# Tuning a nanobody against DNA gyrase subunit A

Our target is DNA gyrase subunit A from Micrococcaceae, possibly a single domain of it.

Target sequence: MHESELQTKQEMMILEALVQAIDRREEVFDAIGSSENLDEANLRVSQLLGVGENCGRAVLDMQARRFTRDQRQILALHLEELRSKLSRAQ

Starting nanobody, numbered sequentially like the target: QVQLQESGGGLVQAGGSLRLSCTYSGQIFDDFALGWFRQAPGKERETVATILVFSSITQYADAVKGRFTISRDNAKDTVYLEMNSLKPEDTAVYYCASRDIGGGPDYYDNWGQGTQVTVSS

Folding the sequences together gives this model.
Amino acid sequence: MHESELQTKQEMMILEALVQAIDRREEVFDAIGSSENLDEANLRVSQLLGVGENCGRAVLDMQARRFTRDQRQILALHLEELRSKLSRAQ
Amino acid sequence: QVQLQESGGGLVQAGGSLRLSCTYSGQIFDDFALGWFRQAPGKERETVATILVFSSITQYADAVKGRFTISRDNAKDTVYLEMNSLKPEDTAVYYCASRDIGGGPDYYDNWGQGTQVTVSS
């Protein structure tokens, strides 16, 4: 797998996790609020969303302003663009 | 708003080494990728190396593979470009740039001012 395809796949996985986190924001913030530290929060969020630790960290670092409906749509559109890009490379 | 500042450029002999630094200030929470780019006089700006923020996966231009290394030090809010075995064709202004999750893929929307690297034969 070429380096560019690997980066694209990782970006897709992260965007998928971010969109899921926005959609499940109450569960996500409950998990964060129940955690003693960032390592525990990452584990709980990652398990909740069924994603890897890199994705969980991306959720924790996401700015609150990204939870508006228009910001979610922007992330979703970029996710679809990456899916199309990867499909053409295969 | 993230501000990027490059440093470490200069004049170096062919075969030499140089380390560029890019310090970023402000909020970087939503950054997806950081990168080094270069532009020689009369040429288009080109990608040199990129690194994903959350996975540290790197990508290099073919012309620099094996000679240049991008790395990141989160504690210092700094991204580095280690340049070894420098050649005259590496002469350019080098720019640091970032791309956040709000921008589309391949769109770096935040750029530093650049630092000159000159490699003499």
């Amino acid at each position: 797998m070429h380096e560019s395809e690997l980066q694209t796949k990782q970006e897709m996985m992260i965007l998928e996790a971010l969109v899921q986190a926005i959609d499940r924001r109450e569960e996500v913030f409950d998990a964060i609020g129940s955690s003693e530290n960032l390592d525990e929060a990452n584990l709980r969020v990652s398990q909740l969303l069924g994603v890897g630790e890199n994705c969980g960290r991306a959720v924790l670092d996401m700015q609150a302003r990204r939870f508006t409906r228009d910001q979610r749509q922007i992330l979703a559109l970029h996710l679809e663009e990456l899916r199309s890009k990867l499909s053409r490379a295969q | 708003q993230v501000q990027l500042q490059e440093s470490g450029g200069g004049l170096v002999q062919a075969g030499g080494s140089l380390r560029l630094s890019c310090t970023y200030s402000g909020q970087i929470f939503d950054d997806f990728a950081l990168g080094w780019f270069r532009q020689a006089p009369g040429k288009e700006r080109e990608t040199v190396a990129t690194i994903l923020v959350f996975s540290s996966i790197t990508q290099y231009a073919d012309a620099v593979k094996g000679r240049f290394t991008i790395s990141r030090d989160n504690a210092k809010d700094t991204v580095y470009l280690e340049m070894n075995s420098l050649k005259p064709e590496d002469t350019a202004v080098y720019y640091c740039a970032s791309r956040d999750i709000g921008g589309g893929p391949d769109y770096y929307d935040n750029w530093g001012q650049g630092t000159q690297v000159t490699v003499s034969s």

None of these binders has been made or assayed, so every structure and binding effect is a prediction.

## Trial 1: I101L/D106P

Introduced into the binder, I101L/D106P lowers predicted affinity. In the starting CDR3, Ile101 rests against target Leu18, Arg66 and Leu75, and Asp106 forms a salt bridge with target Lys85. Leucine moves the side-chain branch, while proline removes the charge and constrains the backbone. The variant cannot be placed reliably, so either could be responsible.

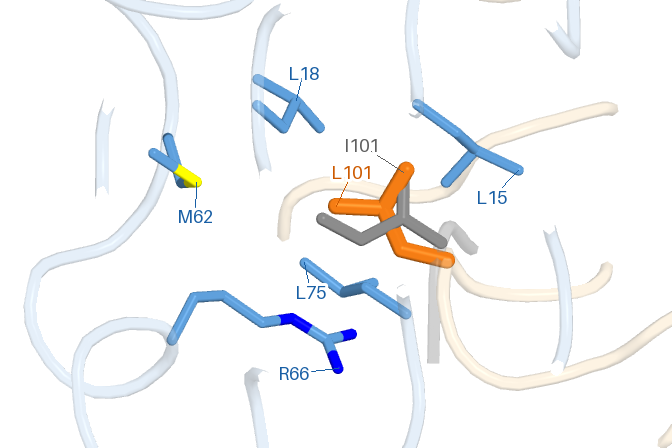
I101L near target Leu18, Arg66 and Leu75, with the old side chain gray, the new one orange and target residues blue. Each close-up shows one of several predicted models, with close polar atoms joined by dashes; some don't hold up in repeat predictions, and the text doesn't count them.

## Trial 2: L52S/G103E/G104L

For L52S/G103E/G104L, computed binding moves downward. Leu52, in CDR2, lies against target Gln7 and Glu11, and serine offers far less surface. The two CDR3 glycines, which only graze target His78, acquire side chains that may crowd the loop. No dependable pose emerges to test either idea.

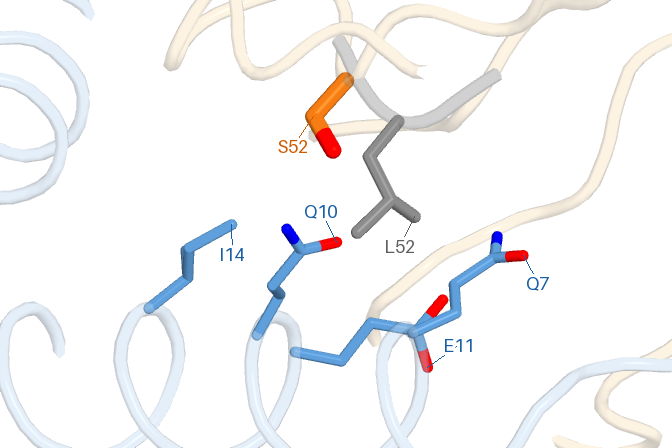
L52S beside target Gln7, Gln10, Glu11 and Ile14.

## Trial 3: D30N/L52A

D30N/L52A is predicted to underperform the incumbent, still our starting design. Asp30, in CDR1, pairs with target Arg66 and hydrogen-bonds to the backbone of target Gln63. Asparagine gives up the charge, and alanine trims away most of Leu52. Both losses are plausible costs, though the binding mode is uncertain.

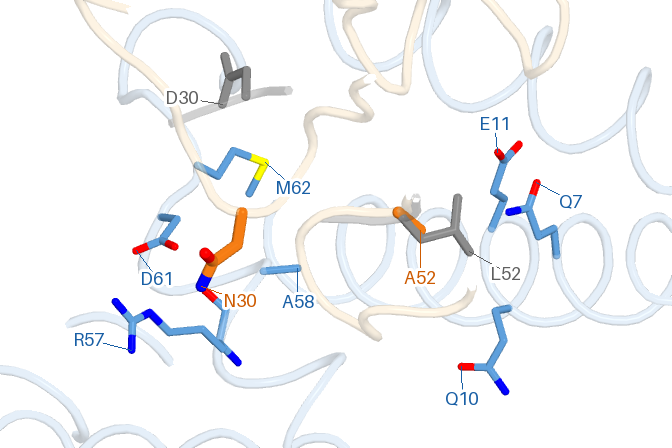
D30N/L52A laid onto the earlier design's pose, with target Gln7, Glu11, Asp61 and Met62.

## Trial 4: L52Q/D100E

We alter the binder by L52Q/D100E, and its modelled grip loosens. Glutamine makes position 52 polar. Glutamate keeps the charge that Asp100, in CDR3, offers target Arg66, but holds it one carbon farther out. Without a trustworthy pose, we cannot tell whether that bridge survives.

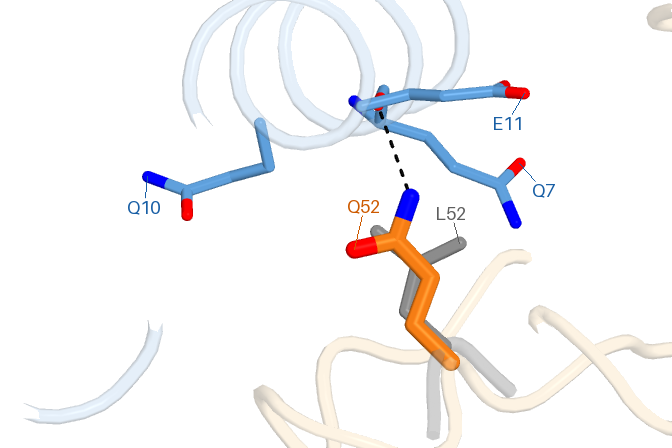
L52Q beside target Gln7, Gln10 and Glu11.

## Trial 5: S55G/S56G

With S55G/S56G in place, predicted binding rises. In CDR2, Ser55 brushes target Gln10 and Asn54; Gly55 brushes only Asn54, and position 56 has no lasting contact either way. Binder Tyr60 even loses its backbone hydrogen bond to target Glu3. The contacts don't explain the gain, though glycines may let the loop turn more easily. This becomes the incumbent.

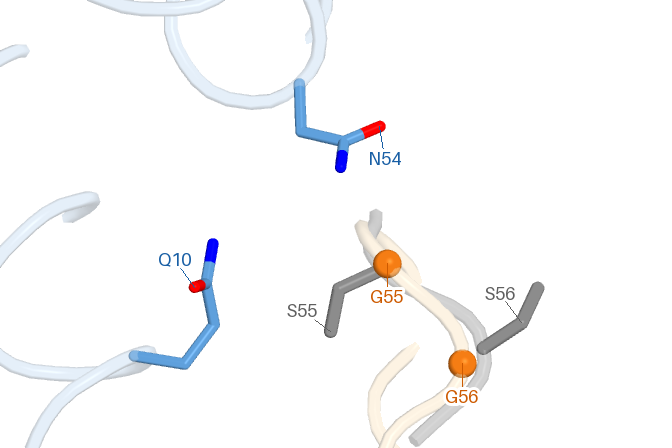
S55G/S56G near target Gln10 and Asn54.

## Trial 6: I57F/G103S

Given I57F/G103S, affinity will probably increase. Phe57, in CDR2, keeps isoleucine's contacts with target Leu6, Gln7 and Gln10, perhaps covering that helix better with its broad ring. Ser103 still only skims target His78. Elsewhere, binder Asp30 gains a salt bridge to target Arg65 and binder Gly102 a backbone hydrogen bond to His78, while Ile101 leaves target Met62. We carry both substitutions forward.

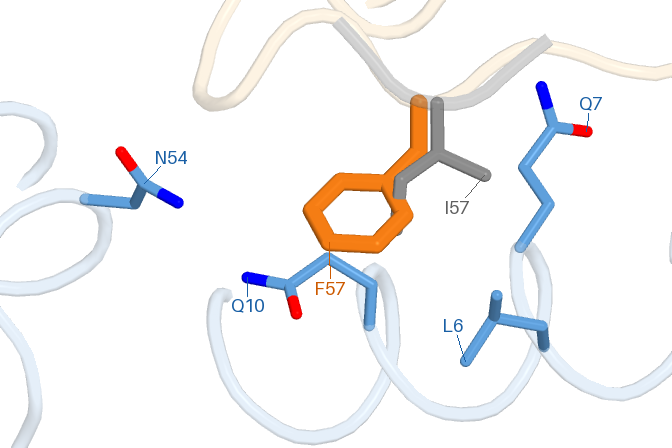
I57F against target Leu6, Gln7, Gln10 and Asn54.

## Trial 7: F29L/F57S/D106K

F29L/F57S/D106K compromises the computed affinity. Position 29, in CDR1, makes no stable contact before or after. Ser57 hydrogen-bonds to target Gln10 but gives up the ring's packing there and on target Leu6. Lys106 loses the bridge to target Lys85, now a like charge, and merely grazes target Glu81. Either loss could matter.

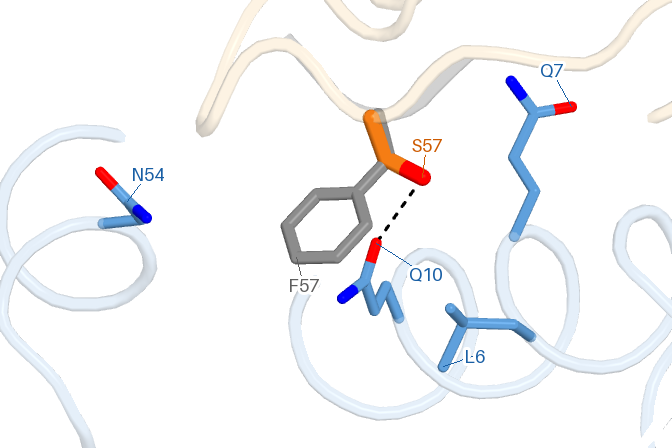
F57S beside target Leu6, Gln7, Gln10 and Asn54.

## Trial 8: L52Y/G55F

For L52Y/G55F, predicted binding heads sharply downward. Leu52 touches target Gln7, Gln10 and Glu11, whereas Tyr52 keeps only Gln7. Phe55 reaches target Gln10, Ile14 and Asn54, but binder Thr50 loses its hydrogen bonds to Gln7, and binder Phe32 leaves target Leu15. Two new rings in one loop may displace more than they add.

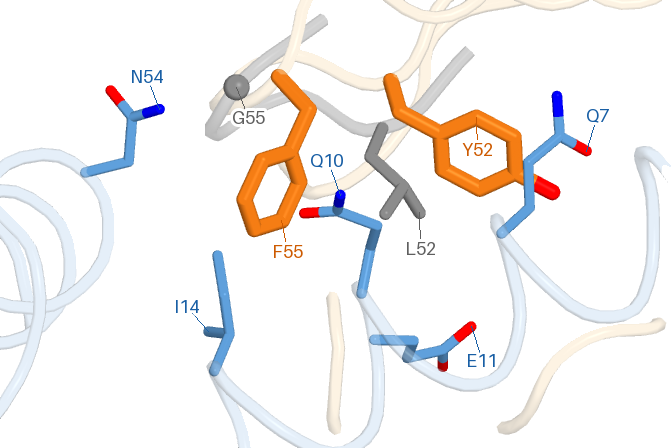
L52Y/G55F beside target Gln7, Gln10, Glu11, Ile14 and Asn54.

## Trial 9: L52A/G102A

L52A/G102A falls far short of the incumbent in predicted binding. Alanine again strips the packing at 52. Gly102 hydrogen-bonds to target His78 through its backbone, and even a methyl group could disfavor that loop shape. This is conjecture, since the variant finds no convincing placement.

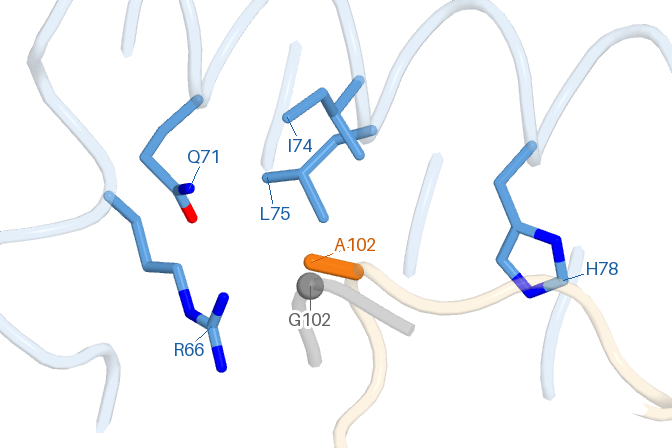
G102A near target Arg66, Ile74, Leu75 and His78.

## Trial 10: F32Y/L52Q/G102N

Altered by F32Y/L52Q/G102N, the binder has a much looser modelled grip. Phe32, in CDR1, sits against target Glu11, Ile14 and Leu15, a partly greasy patch where a hydroxyl may be unwelcome. Leu52 and Gly102 also give way to polar amides, and the pose is too uncertain to apportion blame.

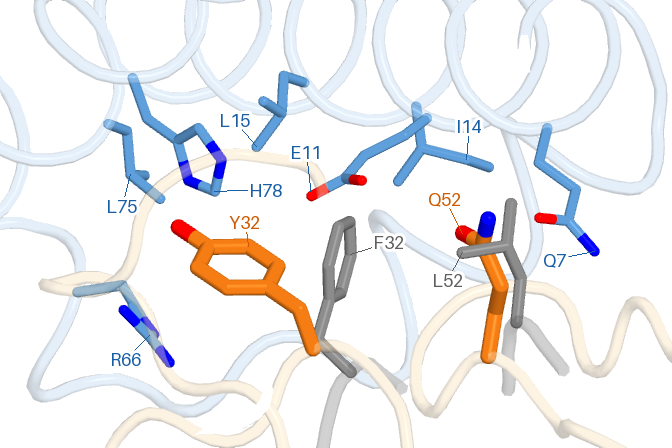
F32Y/L52Q with target Gln7, Glu11, Ile14 and Leu15.

## Trial 11: L52Y/G102M

With L52Y/G102M in place, computed binding falls steeply. Yet Tyr52 hydrogen-bonds to target Gln7 and Glu11 and reaches Ile14, while Met102 keeps the backbone bond to target His78 and adds packing on Ile74. Binder Thr50 loses its bonds to Gln7, and binder Phe54 leaves target Arg57. The contacts alone hardly account for so large a drop.

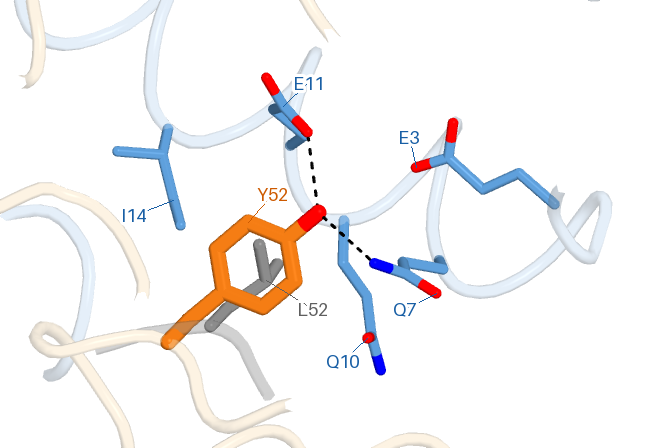
L52Y beside target Gln7, Gln10, Glu11 and Ile14.

## Trial 12: L52Y/G104S

Given L52Y/G104S, affinity is expected to decrease. The pose shifts, and Tyr52 trades leucine's contacts with target Gln7 and Gln10 for Ile14 and a hydrogen bond to Glu11. Ser104 loses glycine's light touch on target His78 and Glu81. Binder Phe54 and Phe57 find new packing, but that apparently fails to offset contacts lost at Asp30, Thr50 and Phe54 itself.

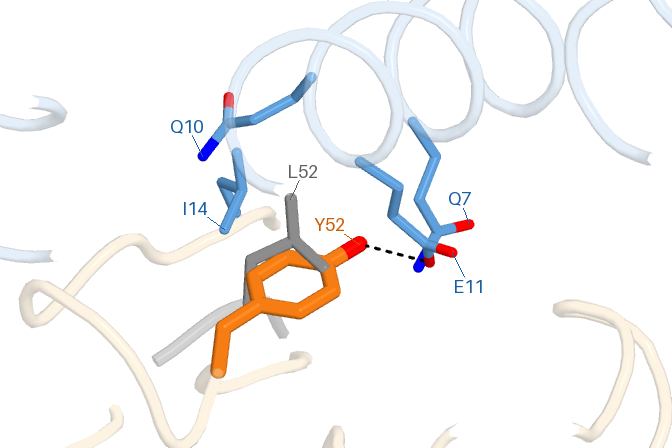
L52Y with target Gln7, Gln10, Glu11 and Ile14.

## Trial 13: L52F/F54L/I101P

Introducing L52F/F54L/I101P greatly reduces predicted affinity. The binder moves, placing Phe52 on target Glu11 and Ile14, while Leu54, in CDR2, swaps target Arg57 for Leu18. Pro101 abandons target Arg66 and Leu75, and binder Phe32 comes off Glu11 and Ile14. Losing packing from both CDR1 and CDR3 is a plausible cause.

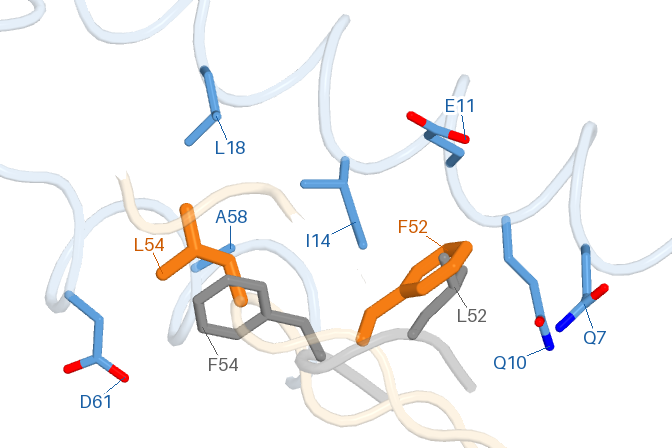
L52F/F54L with target Glu11, Ile14, Leu18, Ala58 and Asp61.

## Trial 14: T50Y/Q59Y/I101Y

For T50Y/Q59Y/I101Y, the computed direction is strongly downward. In CDR2, Thr50 hydrogen-bonds to target Gln7 and Gln59 touches target Ser4; in CDR3, Ile101 fits against target Arg66 and Leu75. Three tyrosines may be too bulky for these sites, although we have no reliable complex to inspect.

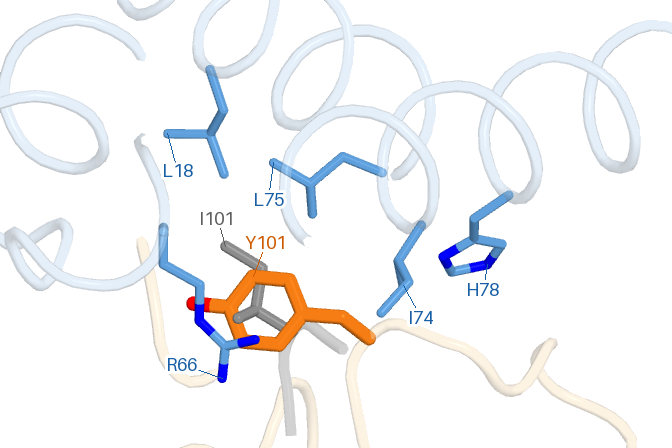
I101Y near target Leu18, Arg66, Leu75 and His78.

## Trial 15: G55L/P105K

G55L/P105K is predicted to trail the incumbent badly. Pro105, in CDR3, nestles against target His78, Glu81 and Leu82. Lysine might reach the glutamate, but sacrifices a rigid, nonpolar ring, while leucine adds bulk where Gly55 skims target Asn54. The placement remains unresolved, and so does the cause.

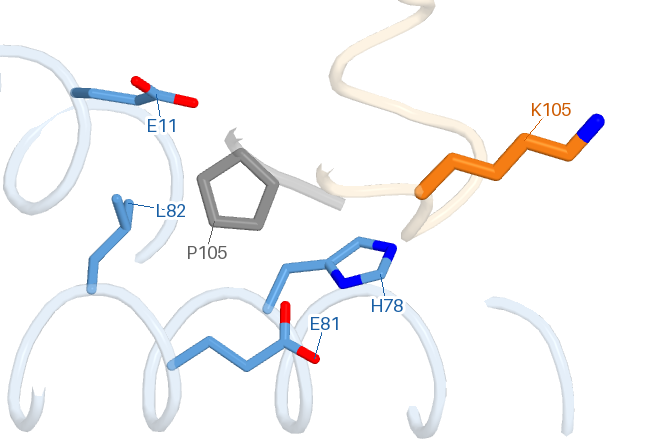
P105K laid onto the earlier design's pose, near target His78, Glu81 and Leu82.

## Trial 16: F29K/F54Y/G104S

We alter the binder by F29K/F54Y/G104S, and its modelled grip tightens. Tyr54 retains the packing on target Arg57, Ala58 and Asp61 and adds a hydrogen bond to Asp61. Ser104 bonds to target Glu81 and, through its backbone, to His78, as Gly102 lets go. Position 29 still has no persistent partner. The new bonds probably help, though Ser104 makes neither in trial 12, so context matters. All three join the incumbent.

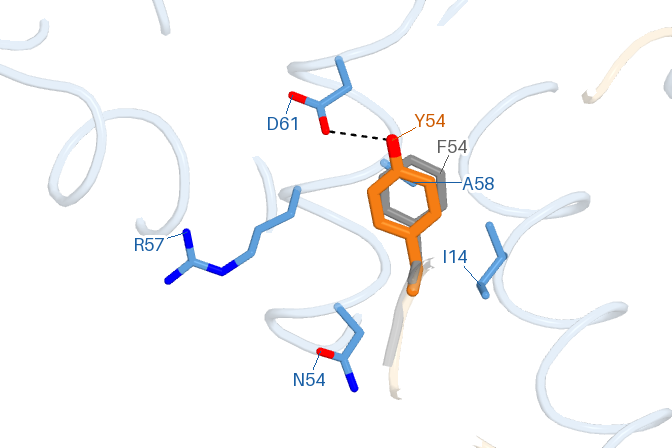
F54Y against target Arg57, Ala58 and Asp61.

## Trial 17: S103D/S104N/D106G

With S103D/S104N/D106G in place, predicted binding falls a long way. Asp103 keeps a backbone bond to target His78; Asn104 loses its own but holds target Glu81. Gly106 forfeits the bridge to target Lys85. The pose shifts, pulling binder Thr50 and Leu52 off target Gln7, so the cost may be spread across the interface.

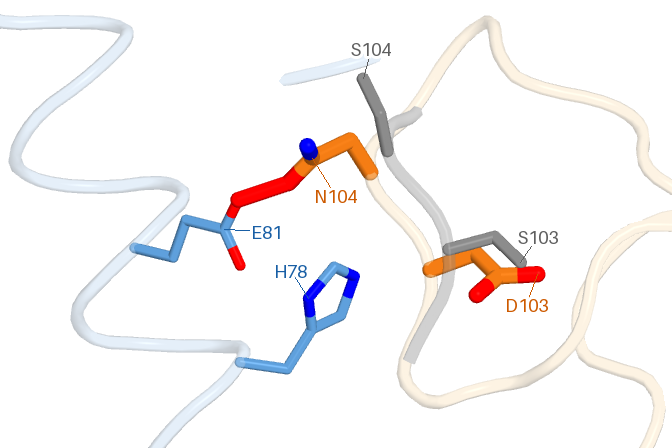
S103D/S104N near target His78 and Glu81, with the old binder laid onto the new pose.

## Trial 18: G55S/G102Y/S104F

Given G55S/G102Y/S104F, affinity will probably decrease sharply. Position 55 reverts to serine. A large ring replaces Gly102, close to target Arg66, Ile74 and His78, and Phe104 lacks the hydroxyl that bonds to target Glu81. Crowding in CDR3 is a reasonable guess, but no credible pose confirms it.

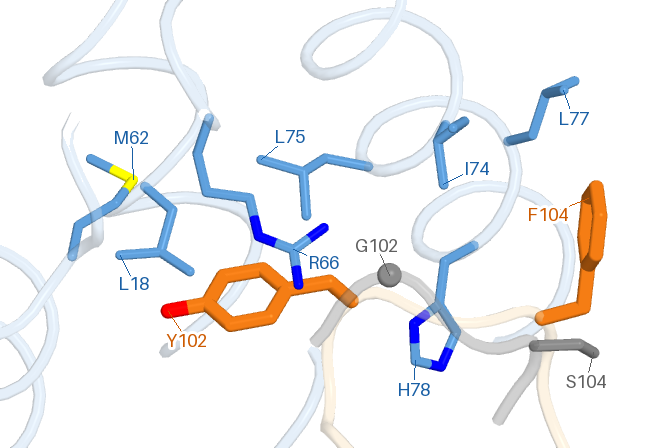
G102Y/S104F near target Arg66, Ile74, Leu75 and His78.

## Trial 19: D31I/L52Y/V53S

Introduced into the binder, D31I/L52Y/V53S greatly improves predicted affinity. The pose shifts, and Tyr52 leaves leucine's partners, target Gln7 and Gln10, to pack on Ile14 and hydrogen-bond to Glu11. Position 31, in CDR1, remains without a steady contact, and Ser53, in CDR2, just grazes target Asp61.

Binder Lys29 gains a backbone bond to target Gln63, Phe32 reaches target His78, and Tyr54 reaches target Leu18. These apparently outweigh Asp30 leaving target Gln63 and Arg65, and Thr50 losing its backbone bond to Gln7. Tyr52 makes the same contacts in trial 12, which loses, so the credit belongs to the combination in this background. We keep all three.

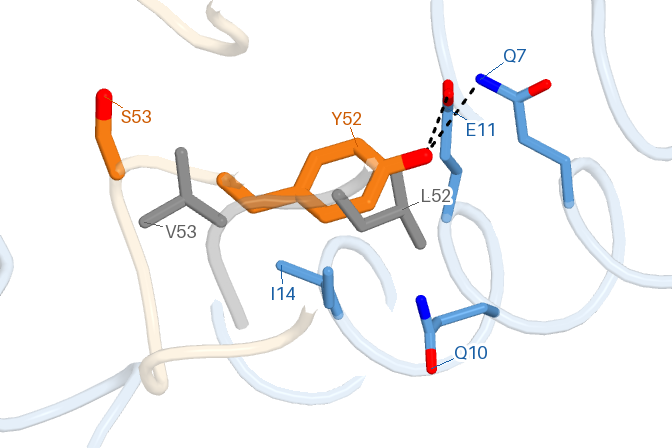
L52Y/V53S with target Gln7, Gln10, Glu11 and Ile14.

## What this target wants

The best design combines trials 5, 6, 16 and 19. It has a confidently modelled interface and far better predicted binding than the start.

Final sequence: QVQLQESGGGLVQAGGSLRLSCTYSGQIKDIFALGWFRQAPGKERETVATIYSYGGFTQYADAVKGRFTISRDNAKDTVYLEMNSLKPEDTAVYYCASRDIGSSPDYYDNWGQGTQVTVSS

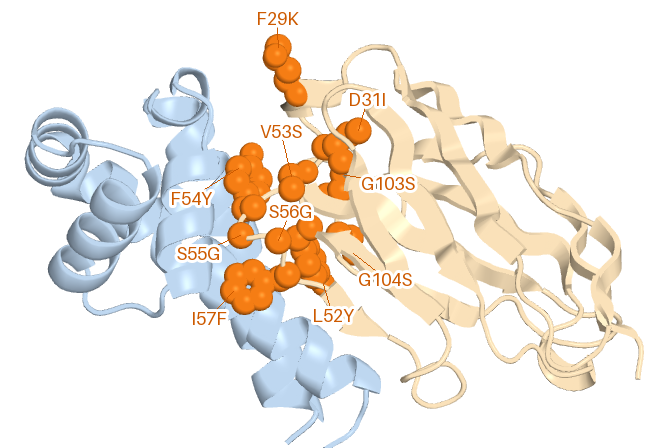
The final complex, with the target pale blue, the binder pale orange and side chains that differ from the start as orange spheres.

The predictions favor aromatic side chains against the target's helices. Binder Phe32 and Tyr52 share target Glu11 and Ile14, Tyr54 covers target Leu18, Ala58, Asp61 and Met62, and Phe57 spans target Gln10, Met13, Ile14, Asn54 and Cys55. Tyr52 succeeds only alongside Ile31 and Ser53, on a binder already carrying Lys29, Tyr54 and Ser104.

They also favor complementary charges, with binder Asp30 facing target Arg66, Arg99 facing Glu11, and Asp106 facing Lys85. Compact, nonpolar Ile101 and Pro105 supply packing on target Leu75 and Leu82, respectively.

What they disfavor, always within combined substitutions, is losing the acid at 30 or 106, replacing Ile101 or Pro105, putting alanine, serine or glutamine at 52, and adding bulk at Gly55 or Gly102.